Biochemist: What is the target, and where does the binder sit?

Structural biologist: It is a nucleic acid-binding protein from Planctomycetota, possibly just one domain. The binder, a nanobody, covers helices and loops that mix hydrophobic and charged side chains. All structures and binding effects here come from calculation, not experiment.

Biochemist: Here are the sequences, each numbered sequentially, without antibody numbering.

Target: MIFVDTWAWIGMADDTDQYHAAVIKQHRKLLKKNRRYVTTDAVLGELIDYLYDATAEPQARAFIRGLLGKANAGTLQLVHISPEYFQRAWQMRQKYHDKPDISFVDFTSMVVMQDLGIVDVFTGDAHFKKVNLGFRLFP

Starting nanobody: QVQLAESGGGLVQPGGSLRLSCSASGGIDFRSYVGWYRQAPGKQRELVASIDIIRGNRTNYADSVKGRFTISRDNVEKRVYLEMNNLKPEDTAVYYCNADIPAEEYWGQGTQVTVSS

Structure prediction before any mutation:
């Protein structure tokens, strides 16, 4: 399994993104290796906000509906941030108070990854390295 | 290799203004986090202002600069700016740009800001 961060979803969804070609290439490589994608509702929230600002509404709507359809079909694992996940992410925010560049959503992603035993993350953000928890980045 | 370049520092009188600029080499646009940090002699480096591009250009400011400093982004120029108004002697420091550019954290070389009579 590999966790998919907002950075990577943007790269897939927005064909005007400077990283689109690189992200699609990585996406194809991961599919050939039968890697199952995992993401969270918090990540999707960020993606929805970004796409509705950065792309035409029908394009944003179609991409999000496609992801929700894959989640419903079980081909994308969509994890909801439970009260327990929220509390654990809050503890991490306090522990890493000296890293303001890491968002609370990133901490919820890290908690989910730890709970599921996932070390691989599809992202171009260095935030997952900065916590030194053994995450491996796939940009 | 990507390099971050700061510009716009200098010597200014108290109450004056400066505009710092940060860009990445190779015409790379910022896509995620960009932060301005500063370090005065004998002090620890501290966050001054940040902008989170993925999260709607959400900004954050140190309490000591709120209302005086403004961070902003220009997608056309591919730059992040720090507008510094009503400068005080305690703002004297080396100012650093910090950004993530795919999977790596980068720091600029720094630009000196000196606020003195």

The first variant is R31G, in CDR1. What does that arginine touch?

Structural biologist: It lies against the target's W7, I10, D17 and Y19, hydrogen-bonds to the W7 backbone and forms a salt bridge with D17. With glycine, computed binding goes down sharply. No reliable pose emerges, probably because both the nonpolar stem and the charged tip are gone.

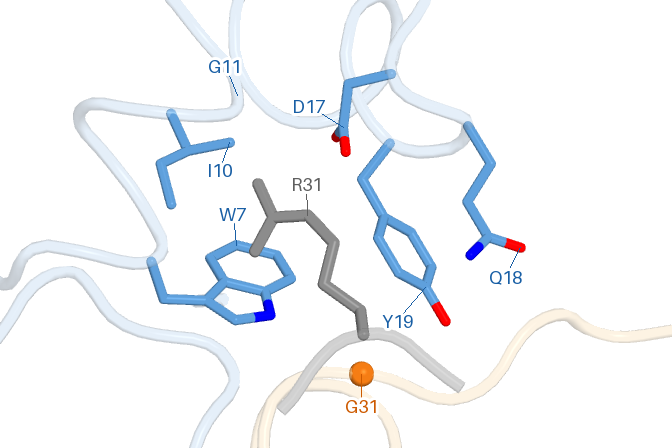
R31G, overlaid on the earlier pose, near target W7, I10, D17 and Y19, with the old side chain gray, the new orange and target residues blue. Each close-up shows one of several predicted models, with close polar atoms joined by dashes; the description keeps to bonds found in a majority of the models.

Biochemist: What about R55H, in CDR2?

Structural biologist: R55 pairs with the target's acidic E46 and D106 and hydrogen-bonds to S103. Histidine is predicted to be very damaging, and the complex cannot be modelled with confidence. Shorter and mostly neutral, it presumably serves those acids poorly.

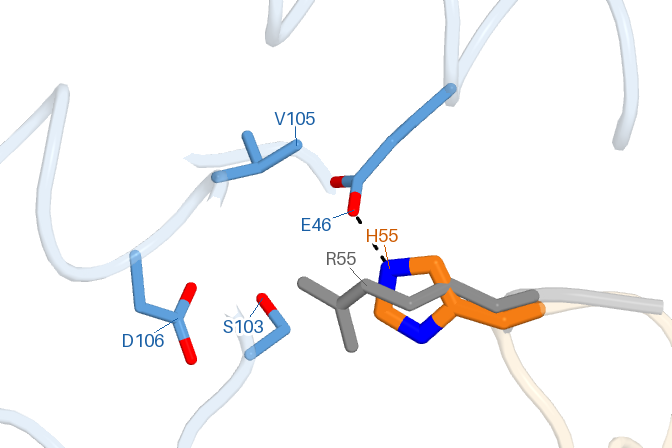
R55H beside target E46, S103 and D106.

Biochemist: And R31P?

Structural biologist: This again replaces the arginine spanning target W7 and D17. It is expected to hurt badly, leaving the pose uncertain. Proline lacks both reach and charge, and may also distort the loop.

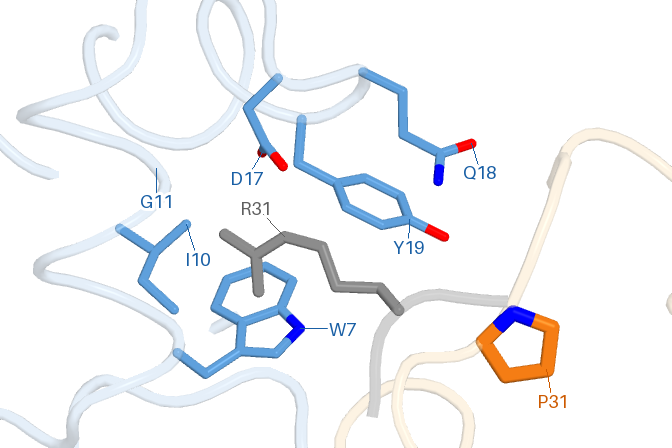
R31P, overlaid on the earlier pose, near target W7, I10, D17 and Y19.

Biochemist: What happens with Y33A/D100E?

Structural biologist: Y33, in CDR1, rests against target D101. D100, in CDR3, hydrogen-bonds to the target's A126 backbone and pairs with K130, though it sits near the like-charged D125. The modelled interface deteriorates severely, with no trustworthy pose. Losing the ring or lengthening the acid could each be responsible.

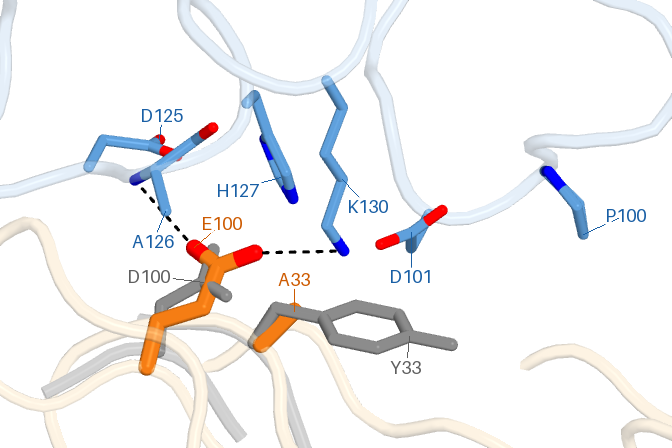
Y33A/D100E with target D101, D125, A126 and K130.

Biochemist: Suppose only that aspartate changes, with D100Y?

Structural biologist: That gives up the salt bridge to target K130 along with the repulsion from D125. It is predicted to be tolerated, with about equal binding. Tyrosine lies against A126 and H127 and hydrogen-bonds to K130, so gains and losses may cancel. The starting design remains the incumbent.

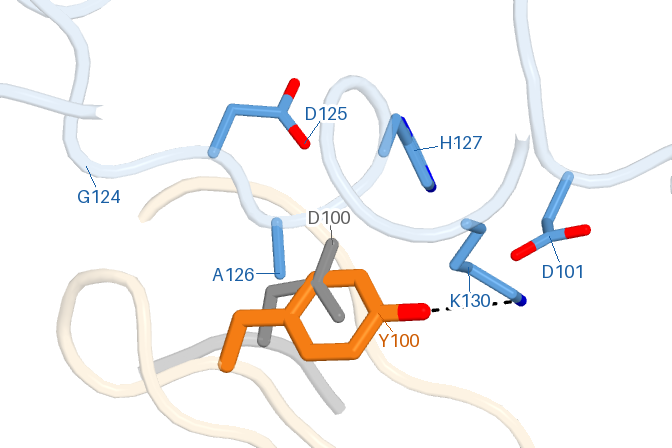
D100Y among target D125, A126, H127 and K130.

Biochemist: How does S32R fare, in CDR1?

Structural biologist: S32 hydrogen-bonds to target D125. The variant is predicted to bind far more weakly and has no dependable pose. Arginine could complement the acid, but I suspect it is too bulky here.

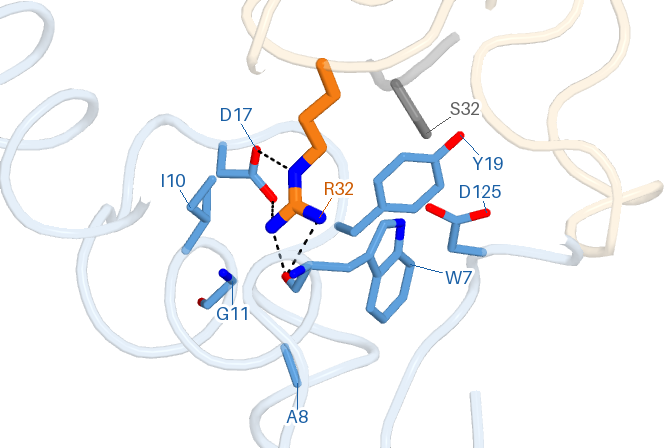
S32R near target W7, Y19 and D125.

Biochemist: And R55N?

Structural biologist: This replaces the arginine bridging target E46 and D106. Computed binding goes down. Asparagine keeps only a hydrogen bond to E46, suggesting that a short, neutral group cannot stand in for a long cation.

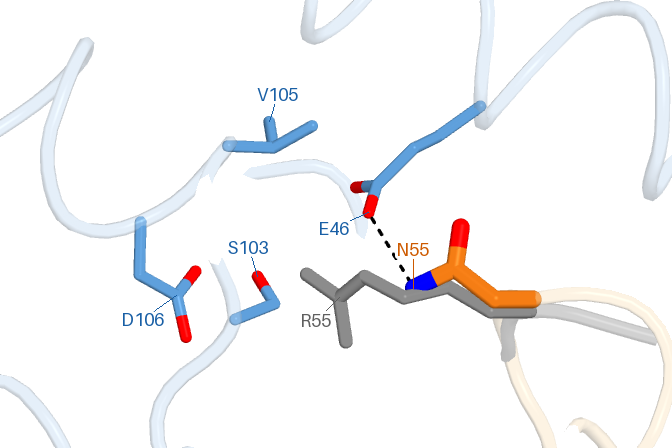
R55N beside target E46, S103 and D106.

Biochemist: What does Y33W do?

Structural biologist: It enlarges the ring that leans on target D101. The modelled interface improves, and this becomes the incumbent. Tryptophan touches the same residue, so the contacts don't explain the gain, though its broader face may cover the loop better.

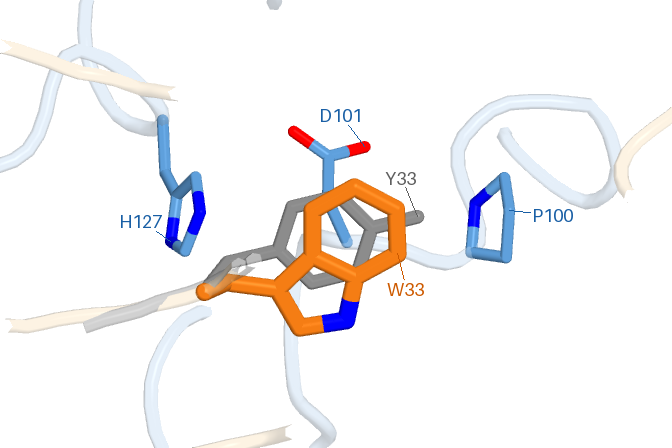
Y33W with target P100, D101 and H127.

Biochemist: On that background, P102L in CDR3?

Structural biologist: P102 contacts the target's W7, Y19 and G124. Leucine is expected to help, and is carried forward with W33. It stays against both aromatic rings and adds a backbone-to-backbone hydrogen bond with G124. Unlike proline, it has an amide hydrogen to donate, which may explain the benefit.

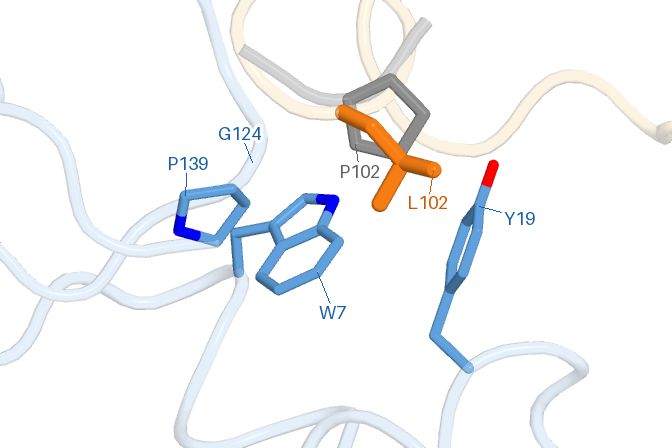
P102L among target W7, Y19 and G124.

Biochemist: And its neighbour, with A103I?

Structural biologist: A103 touches target G124, L137 and P139, and its backbone hydrogen-bonds to G124 and K129. The variant is predicted to bind more weakly. Isoleucine keeps all those contacts, so the cause is unclear; a branched side chain may crowd this spot.

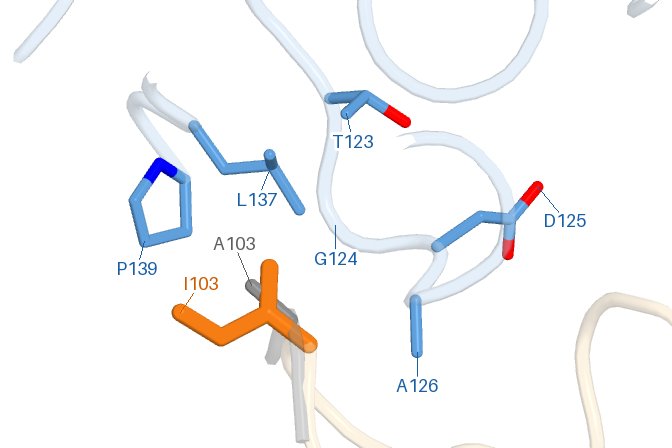
A103I near target G124, L137 and P139.

Biochemist: What about L102K?

Structural biologist: The leucine lies against target W7 and Y19 and bonds to the G124 backbone. Computed binding hardly moves, so leucine stays. Lysine retains only the Y19 contact, and the contacts don't show why that costs so little.

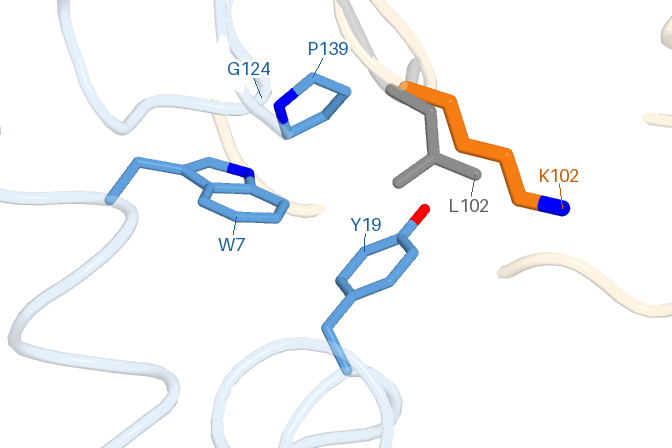
L102K with target W7, Y19 and G124.

Biochemist: How about W33L/R55K?

Structural biologist: In the incumbent, W33 meets target D101, while R55 pairs with E46 and hydrogen-bonds to S103. Together the swaps are predicted to be highly damaging. Yet leucine touches D101 and H127, and lysine pairs with E46 and D106, although the S103 hydrogen bond disappears. Losing the large ring or arginine's broad tip might matter, but their effects cannot be separated.

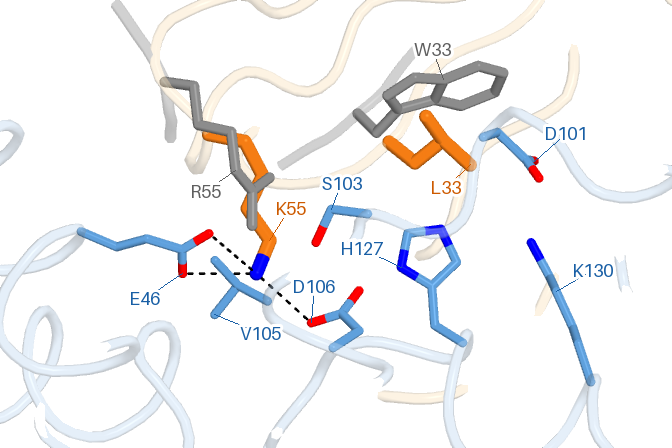
W33L/R55K with target E46, D101, S103, D106 and H127.

Biochemist: And D100F?

Structural biologist: The aspartate now hydrogen-bonds to target H127 and the A126 backbone, and pairs with K130. The modelled interface deteriorates greatly. Phenylalanine touches only A126, and the binder's E105 also loses its salt bridge to K130. Since tyrosine was tolerated, albeit in an earlier background, a polar group for K130 seems to matter more than the charge itself.

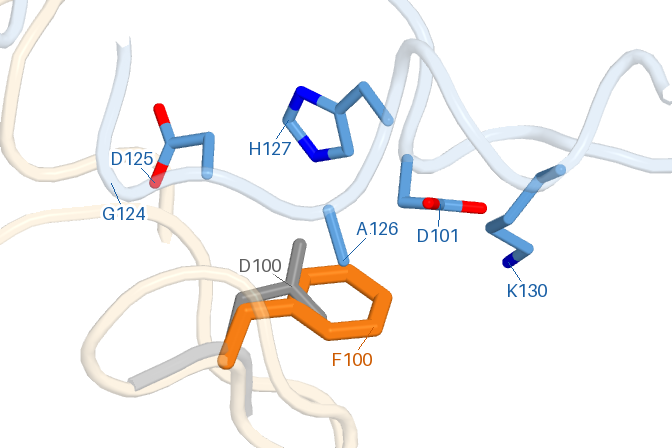
D100F among target D125, A126, H127 and K130.

Biochemist: What comes of I54L, in CDR2?

Structural biologist: In the incumbent, I54 contacts target I10. The swap is predicted to be roughly neutral and is not kept. Leucine also reaches T6, but exchanging similar hydrophobic side chains apparently changes little.

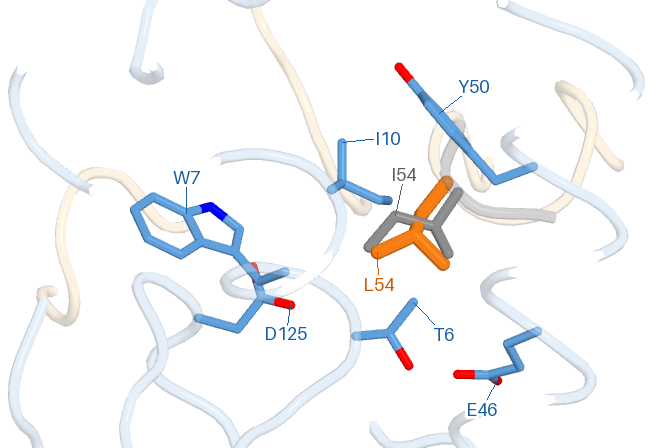
I54L near target T6, W7 and I10.

Biochemist: And R31K/I54M?

Structural biologist: R31 spans target W7, I10, D17 and Y19, with I54 also against I10. The pair is predicted to be advantageous and becomes the incumbent. Lysine preserves arginine's contacts, including the D17 salt bridge and the hydrogen bond to the W7 backbone. Methionine reaches T6, W7 and I10, perhaps through its flexibility. Neither swap appears alone, so the credit belongs to the pair.

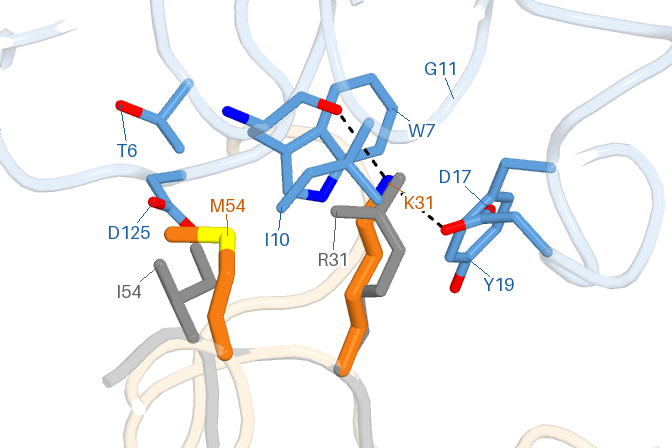
R31K/I54M with target T6, W7, I10, D17 and Y19.

Biochemist: What about I101T, in CDR3?

Structural biologist: I101 only grazes target Y19 and G124. Computed binding goes down steeply. Threonine gains a hydrogen bond to Y19, but the binder's M54 loses touch with T6 and W7, and R55 fits less closely against E46. The isoleucine may support the binding loops, so that changing it has effects at a distance.

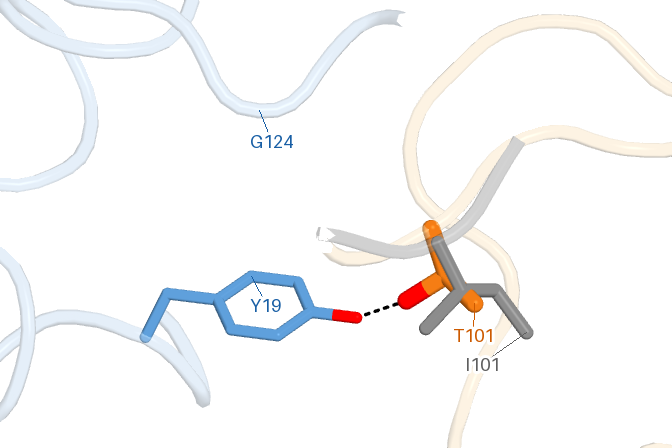
I101T beside target Y19 and G124.

Biochemist: Which design comes out best overall?

Structural biologist: The one carrying R31K/Y33W/I54M/P102L. It is predicted to bind far more tightly than the start, with a confidently modelled interface.

Final nanobody: QVQLAESGGGLVQPGGSLRLSCSASGGIDFKSWVGWYRQAPGKQRELVASIDIMRGNRTNYADSVKGRFTISRDNVEKRVYLEMNNLKPEDTAVYYCNADILAEEYWGQGTQVTVSS

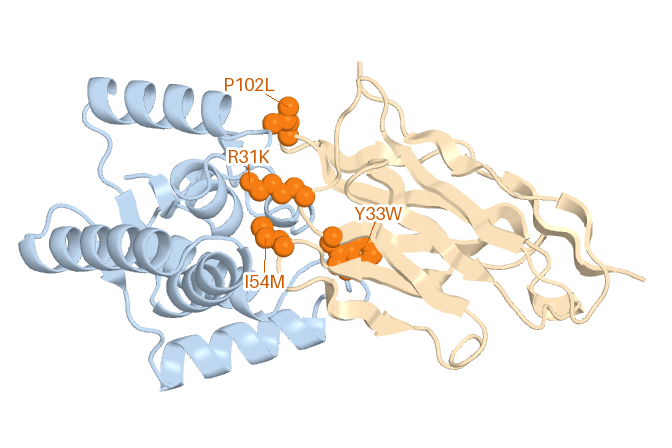
The final complex, with the target pale blue, the binder pale orange and side chains that differ from the start as orange spheres.

Biochemist: So what does this target want from a binder?

Structural biologist: The predictions favor long cations at binder positions 31 and 55: lysine or arginine at 31, lying along target W7 and reaching D17, and arginine at 55, facing E46. They favor tryptophan at 33 over the target's P100 and D101, and a hydrophobic residue at 54 against I10, with methionine in the best design. Leucine at 102 suits the target's W7 and Y19 while allowing a backbone bond to G124, though lysine is tolerated.

They also favor keeping serine at 32, isoleucine at 101 and alanine at 103, with a polar partner for target K130 at 100. The binder's E104 and E105 pair with K129 and K130, but their importance is untested. The choices to avoid are glycine or proline at 31, histidine or asparagine at 55, added bulk at 32 or 103, phenylalanine at 100 and threonine at 101.